Scientist: The target is fructose-1,6-bisphosphatase, with this sequence: MYGSSCNLVITLGNNNVNGFTLNPSLGEFILTHPNIRTPEHGDTYSINEGKYTKWDEATKAYIDFLKLHQEGGKTYASRYIGSMVADVHRTLMSGGIFAYPVDSENTNGKLRTLYESFPMAFLCEQAGGKATTGAKRVLDIVPRSIHDRCPIFLGSKENVETVEEFFEIYSNNLTSAFR

The starting nanobody is: EVQLVESGGGLVQPGGSLRLSCAASGFKLKRYYAIHWVRRAPGKGEELVARINTNDGTTYYADSVKGRFTISADISKNTAYLQMNSLRVEDTAVYYCAKSFEFFIGYPGTLLFTHWGQGTLVTVSS

The two are predicted to dock like this:
Amino acid sequence: MYGSSCNLVITLGNNNVNGFTLNPSLGEFILTHPNIRTPEHGDTYSINEGKYTKWDEATKAYIDFLKLHQEGGKTYASRYIGSMVADVHRTLMSGGIFAYPVDSENTNGKLRTLYESFPMAFLCEQAGGKATTGAKRVLDIVPRSIHDRCPIFLGSKENVETVEEFFEIYSNNLTSAFR
Amino acid sequence: EVQLVESGGGLVQPGGSLRLSCAASGFKLKRYYAIHWVRRAPGKGEELVARINTNDGTTYYADSVKGRFTISADISKNTAYLQMNSLRVEDTAVYYCAKSFEFFIGYPGTLLFTHWGQGTLVTVSS
């Protein structure tokens, strides 16, 4: 059984992200993870699946893809701690995808654009990952209010680009020229 | 920008052979994707001719072309091929290369293509 740890992840820009761990004996944060780079691809995903039936079709299809797709005999693994910062931290370090989509009860998403989504998106991008709403880069959003909300899919560049392709298919109805 | 460009079409006699190429740009064939050859004869609907899952190499062929056509992919050249042997007049069509996520091949109710090429004409005639 592991005890709690306290981690601090900081970026000042320049594509440099560093992780620090609190040393309780010293009472100070020690640099433990210099120059964090999110892997370009990861085999884990994090989402509260309790809202599955309330998601849009692109989100449903993408999550179904992660559950059913096998690559070299491996399947994607669900990792869900239930603490947003903990699930994002793992995604930043190990790669994969963290998702907090819209649902029928939260049609603009639940996370606050300015003080939840933007900080996470910035950290992720500085570490070499990406962050999207599905259709739009999170950091390209122009918020109109501190109260604005948006959905987010963040993590490994390749995983997030796949999310973007799923949303493009469903959003533009580009399913087939022959259908 | 994702693009698929077909080439290798032309006029050929019955019993002859052609090799079609589908050059991909803006994405890599490996992983997640399947490449399809779809044909449309004049005045007719589309027919899925062949498919290759570029991840594991699994193939599919329409019954009308089994034993005569072979689909392949060269990952290093980012190109898929359709080798067409023992061609028949009824093989005359515009042949399109199409990309999908491999996932959608078995996903209920839908085979979703993300991108198509412009097509290459194959005419089989005496």
């Amino acid at each position: 059984m592991y005890g709690s740890s306290c981690n601090l992840v900081i970026t000042l820009g320049n594509n440099n992200v560093n992780g620090f761990t609190l040393n309780p004996s010293l009472g100070e944060f020690i640099l433990t993870h210099p120059n964090i780079r999110t892997p370009e691809h990861g085999d884990t995903y994090s989402i509260n699946e309790g809202k599955y039936t309330k998601w849009d079709e692109a989100t449903k299809a993408y999550i179904d893809f992660l559950k059913l797709h096998q690559e070299g005999g491996k399947t994607y693994a669900s990792r869900y701690i239930g603490s947003m910062v903990a699930d994002v931290h793992r995604t930043l370090m190990s790669g994969g995808i963290f998702a907090y989509p819209v649902d029928s009860e939260n049609t603009n998403g639940k996370l606050r654009t300015l003080y939840e989504s933007f900080p996470m998106a910035f950290l992720c991008e500085q570490a070499g990952g990406k962050a999207t709403t599905g259709a739009k880069r999170v950091l390209d959003i122009v918020p109109r209010s501190i109260h604005d909300r948006c959905p987010i899919f963040l993590g490994s560049k390749e995983n997030v680009e796949t999310v973007e392709e799923f949303f493009e298919i469903y959003s533009n109805n580009l399913t087939s020229a022959f259908r | 920008e994702v693009q698929l460009v077909e080439s290798g079409g032309g006029l050929v006699q019955p019993g002859g052979s052609l090799r079609l190429s589908c050059a991909a740009s803006g994405f890599k064939l490996k992983r997640y994707y399947a490449i399809h050859w779809v044909r449309r004869a004049p005045g007719k609907g589309e027919e899925l001719v062949a498919r290759i899952n570029t991840n594991d190499g699994t193939t599919y062929y329409a019954d009308s072309v089994k034993g005569r056509f072979t689909i392949s992919a060269d990952i290093s050249k980012n190109t898929a091929y359709l080798q067409m042997n023992s061609l028949r007049v009824e093989d005359t069509a515009v042949y399109y290369c199409a990309k999908s996520f491999e996932f959608f091949i078995g996903y209920p109710g839908t085979l979703l293509f993300t991108h198509w090429g412009q097509g290459t004409l194959v005419t089989v005639s005496s």

All structures and binding outcomes here are computed predictions, not laboratory measurements.

The binder's Y33, in CDR1, hydrogen-bonds to the target's E165. What would you expect Y33S to do to binding, if anything?

Colleague: Probably weaken it, so the parent sequence stays. The variant has no reliable bound structure. Serine keeps a hydroxyl, but is likely too short to bring it to that glutamate.

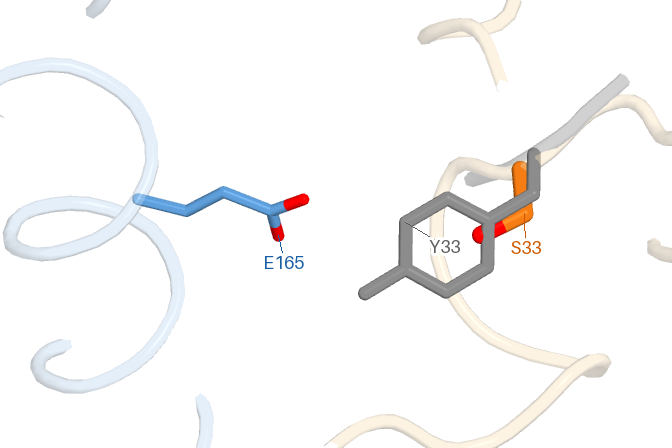
Y33S beside target E165, with the old side chain gray, the new one orange and the target residue blue. The close-ups each come from a single predicted structure, whose polar contacts are dashed; the discussion ignores those that don't recur across predictions.

Scientist: In CDR3, E102 lies against the target's H69 and hydrogen-bonds to it. Does E102Y raise predicted binding?

Colleague: It does, and E102Y joins the parent sequence. The tyrosine makes no consistent contact with the target in this variant, so the contacts don't explain the gain.

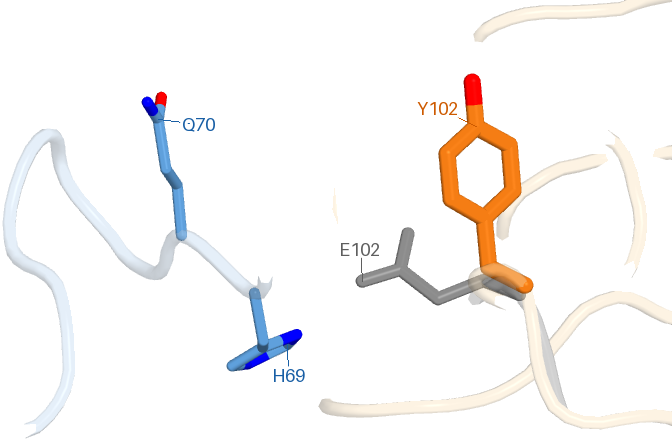
E102Y with target H69 and Q70.

Scientist: T110, also in CDR3, touches the target's T175. Will T110W let the binder engage the target more strongly?

Colleague: No, far less strongly in the prediction, so threonine stays. No convincing complex emerges. Tryptophan may be too bulky for this spot, or may distort the loop.

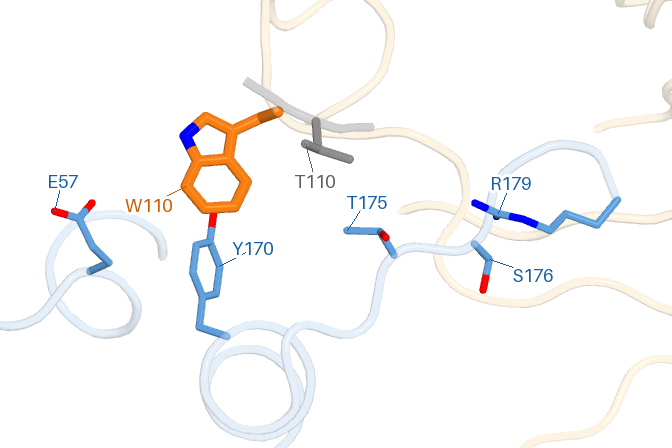
T110W with target E57, Y170, T175, S176 and R179.

Scientist: Y32 in CDR1 hydrogen-bonds to target H41 and Y76 and rests on F65 and H69. Y107 in CDR3 touches target A61 and hydrogen-bonds to D64. What would you expect from Y32L with Y107N?

Colleague: Probably much weaker binding, so both tyrosines remain. The binder can't be placed with confidence. Leucine lacks the hydroxyl and asparagine the broad ring, so either mutation could be responsible.

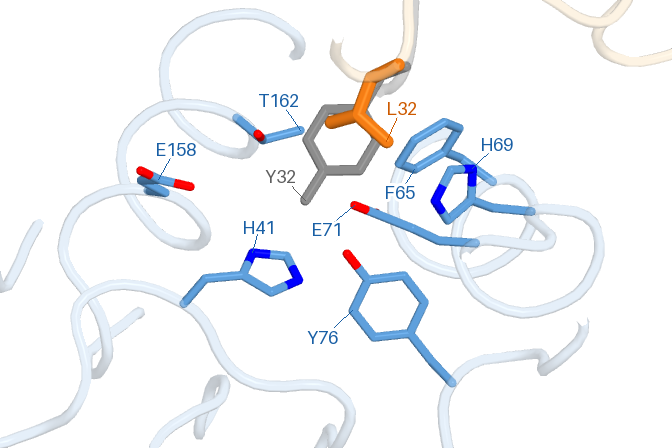
Y32L among target residues including H41, F65, H69 and Y76.

Scientist: F101 in CDR3 lies along a target helix, against T162, E165, F166 and I169. Say whether F101V raises binding when paired with Y32S, which removes the ring from beside target F65 and H69.

Colleague: It doesn't; predicted binding drops sharply, and neither is kept. The bound arrangement is uncertain. Shrinking both aromatic residues probably leaves gaps at the interface, though their effects can't be separated here.

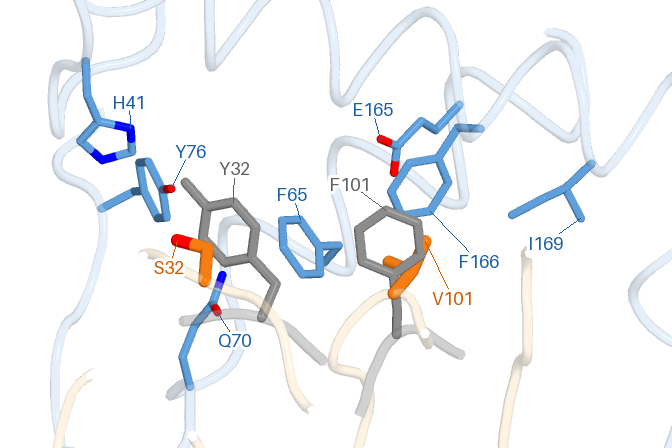
F101V and Y32S with target residues including H41, F65, Y76, F166 and I169.

Scientist: Will F101A alone, at that same helix contact, let the binder engage more strongly?

Colleague: No, it is predicted to bind far less strongly, and F101 stays. There is no dependable pose. This variant isolates the position, and suggests that a methyl group can't replace a ring reaching from target T162 to I169.

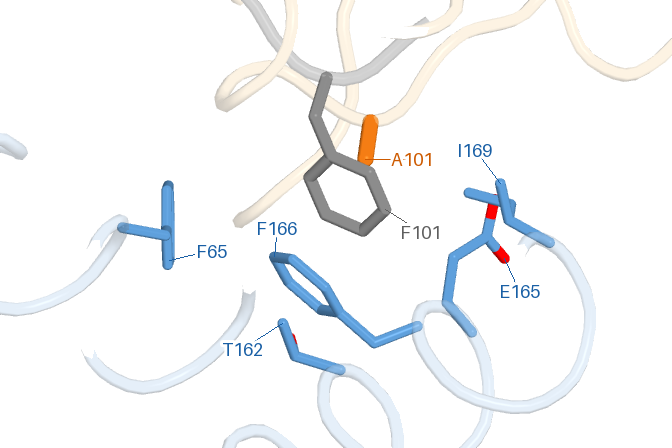
F101A with target F65, T162, E165, F166 and I169.

Scientist: I105 in CDR3 has no consistent contact with the target. What would you expect I105P to do?

Colleague: Probably strengthen binding greatly, and it enters the parent sequence. Proline settles against D64 and F65 on another target helix. Other contacts shift too: binder Y32 gains target T162, binder F101 gains target F65, and binder F103 trades target D64 for H69. Binder Y107 loses its contact with target A61 and its hydrogen bond to D64. Proline restricts the backbone, so it may hold CDR3 in a shape that fits better.

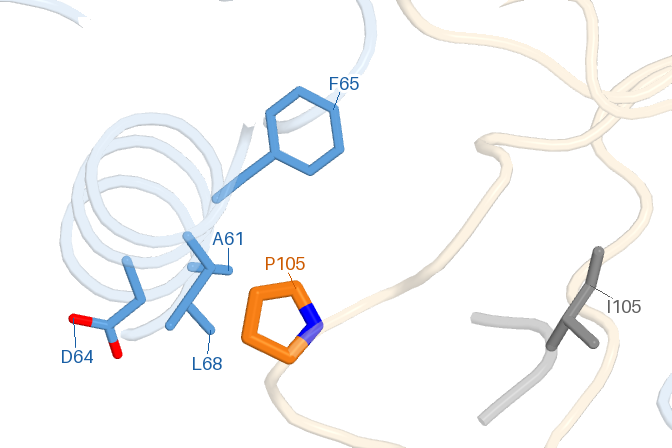
I105P with target A61, D64, F65 and L68, the old binder overlaid on the new pose.

Scientist: Binder Y32 still hydrogen-bonds to target H41 and Y76, and binder Y33 to target E165. Does Y32M with Y33F raise binding?

Colleague: It doesn't; computed binding is much lower, so the parent sequence is unchanged. No trustworthy structure results. Both replacements are sizeable but lack hydroxyls, which hints that the hydrogen bonds matter. Losing the ring at position 32 could also explain it.

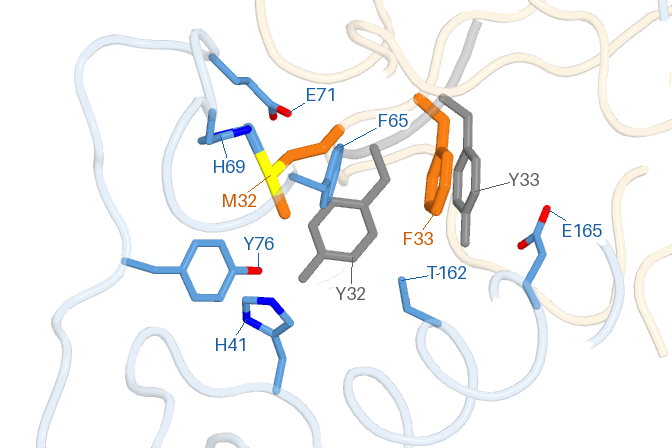
Y32M and Y33F with target residues including H41, F65, Y76 and E165.

Scientist: R31 in CDR1 forms salt bridges with target E71 and E158 and leans on H41. Will R31M make the binder hold more strongly?

Colleague: No, far less strongly by prediction, so arginine stays. Methionine still touches target H41, but the salt bridges are gone. Binder Y32 also loses its hydrogen bond to target H41, and binder F103 its contact with target H69. This acidic patch probably needs a positive partner.

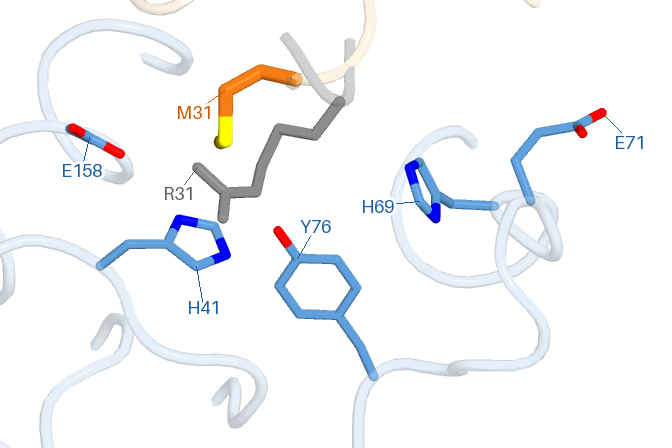
R31M with target H41, H69, E71, Y76 and E158.

Scientist: The binder's Y107 now only grazes target Y170. What effect would you expect from Y107L, if any?

Colleague: Probably next to none, and it isn't carried forward. Leucine rests against target Y170, while binder P105 gains contact with target A61 and a backbone hydrogen bond to Y170. However, binder F103 leaves target H69, and binder F104 leaves target F166 and Y170. The gains and losses may cancel.

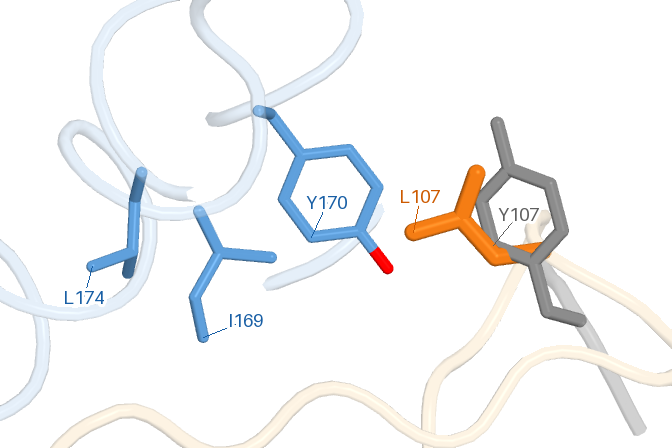
Y107L with target I169, Y170 and L174.

Scientist: In CDR3, F103 sits against target F65, L68 and H69, and its neighbor F104 against target F166, I169 and Y170. Say whether F103M with F104L raises binding.

Colleague: It does in the prediction, and both join the parent sequence. Methionine keeps target F65 and L68, and leucine keeps I169. Binder P105 gains target A61 and a backbone hydrogen bond to Y170, while binder Y107 hydrogen-bonds to target E57. Slimmer hydrophobic side chains may let the loop seat better, though neither mutation can take the credit alone.

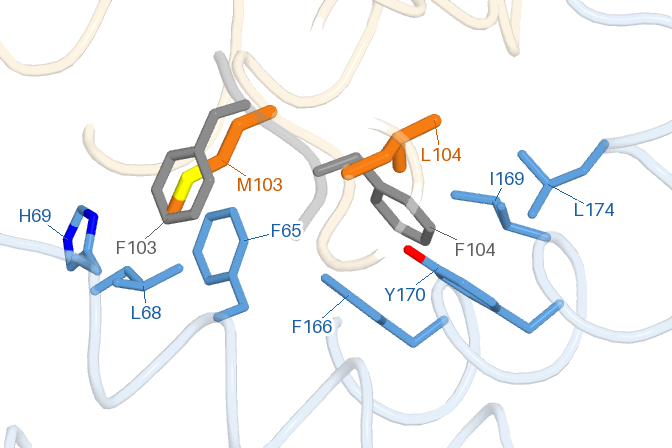
F103M and F104L with target residues including F65, L68, F166, I169 and Y170.

Scientist: Binder P105 now touches target A61, D64 and F65, with its backbone hydrogen-bonded to Y170. Will P105F engage the target more strongly?

Colleague: No, the modelled binding is far weaker, and proline stays. The binder's position becomes uncertain. Since isoleucine also fares worse here, proline's compact shape or backbone constraint probably counts for more than hydrophobic bulk.

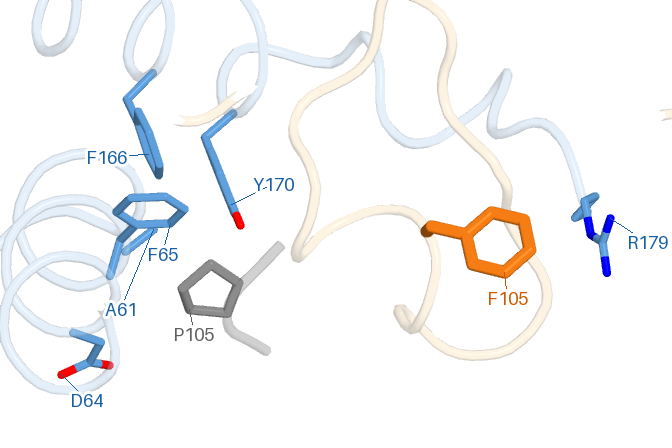
P105F with target residues including A61, D64, F65 and Y170, the variant overlaid on the earlier design's pose.

Scientist: K28 in CDR1 makes salt bridges with target E40 and E158. What would you expect K28S to do?

Colleague: Probably weaken binding a great deal, so lysine is retained. No clear binding mode appears. Serine is short and neutral, and presumably can't replace the attraction between lysine and those glutamates.

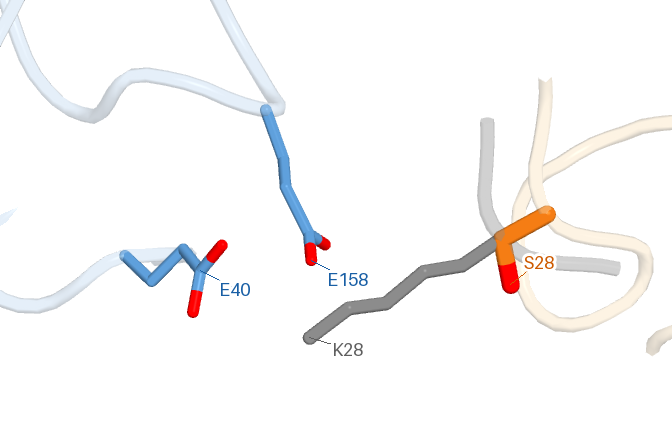
K28S with target E40 and E158.

Scientist: R51 in CDR2 has no stable target contact, and L112 in CDR3 touches target I169. Does R51L with L112Y raise binding?

Colleague: It doesn't; predicted binding falls steeply, and both are dropped. The new leucine makes no regular contact either. The tyrosine touches target I169 and Y170, and the binder's framework residues E46 and W116 gain contact with target F178. These added contacts don't explain the loss, which could come from either mutation.

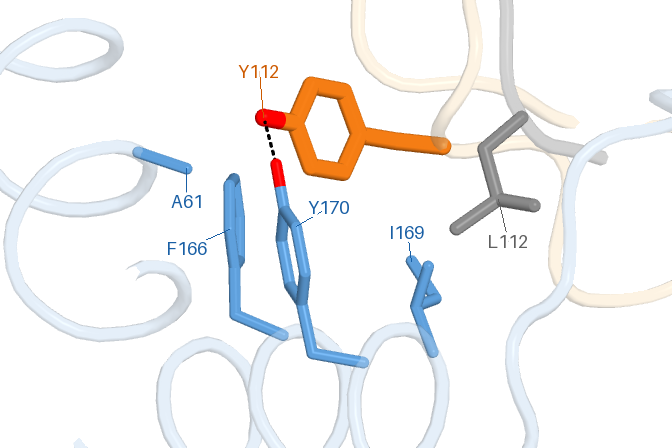
L112Y with target A61, F166, I169 and Y170, the old binder overlaid on the new pose.

Scientist: Binder F101 contacts target F65, T162, E165, F166 and I169, sharing I169 with binder L112. Will F101L with L112Y let the binder engage more strongly?

Colleague: No, far less strongly as computed, so neither is adopted. The complex can't be modelled reliably. That fits a need for the ring at position 101, although L112Y may contribute.

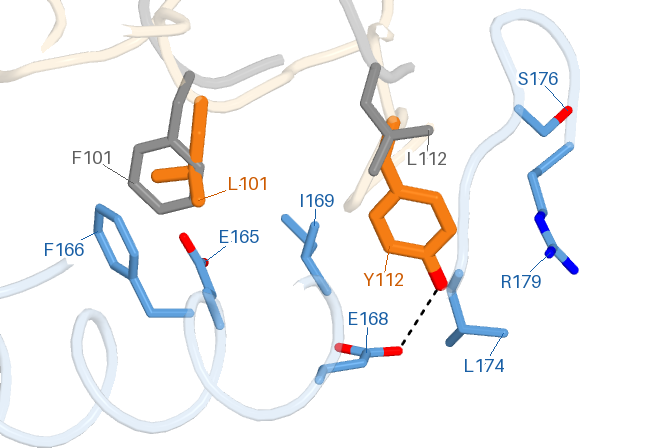
F101L and L112Y with target residues including E165, F166 and I169.

Scientist: Which variant ranks best overall?

Colleague: The one carrying E102Y, F103M, F104L and I105P, which is predicted to bind far better than the starting nanobody.

Its sequence is: EVQLVESGGGLVQPGGSLRLSCAASGFKLKRYYAIHWVRRAPGKGEELVARINTNDGTTYYADSVKGRFTISADISKNTAYLQMNSLRVEDTAVYYCAKSFYMLPGYPGTLLFTHWGQGTLVTVSS

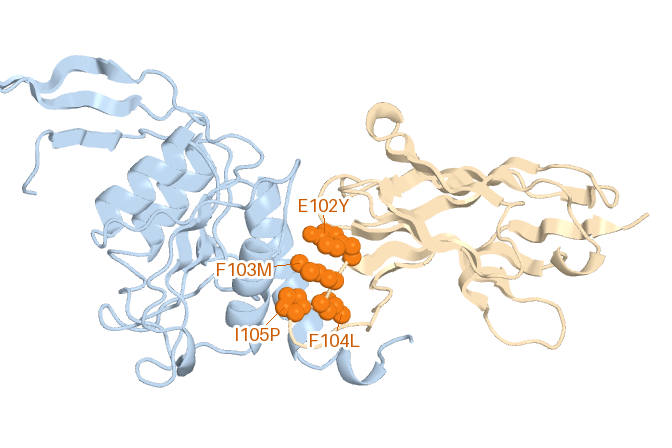
The whole final complex, with the target pale blue, the binder pale orange and side chains that differ from the start as orange spheres.

Scientist: What does this target want from a binder?

Colleague: The predictions favor a hydrophobic CDR3 lying across the target helices that carry F65 and I169. In the confidently modelled final complex, binder F101 spans both, and an aromatic ring seems needed there. Proline is favored at binder position 105, and methionine with leucine over paired phenylalanines at 103 and 104. Tyrosine beats glutamate at 102, and in the final complex it touches target F65 and hydrogen-bonds to H69. With P105 present, binder position 107 tolerates leucine.

In CDR1, the predictions favor positive side chains, K28 and R31, facing the target's E40, E71 and E158. They also favor tyrosines at binder positions 32 and 33, which hydrogen-bond to target H41, Y76 and E165, though the evidence for Y32 comes only from paired mutations.

They argue against removing those charges, shrinking the binder's Y33 or F101, or putting a large aromatic residue at 105 or 110. R51L and L112Y are also suspect, although neither is assessed alone.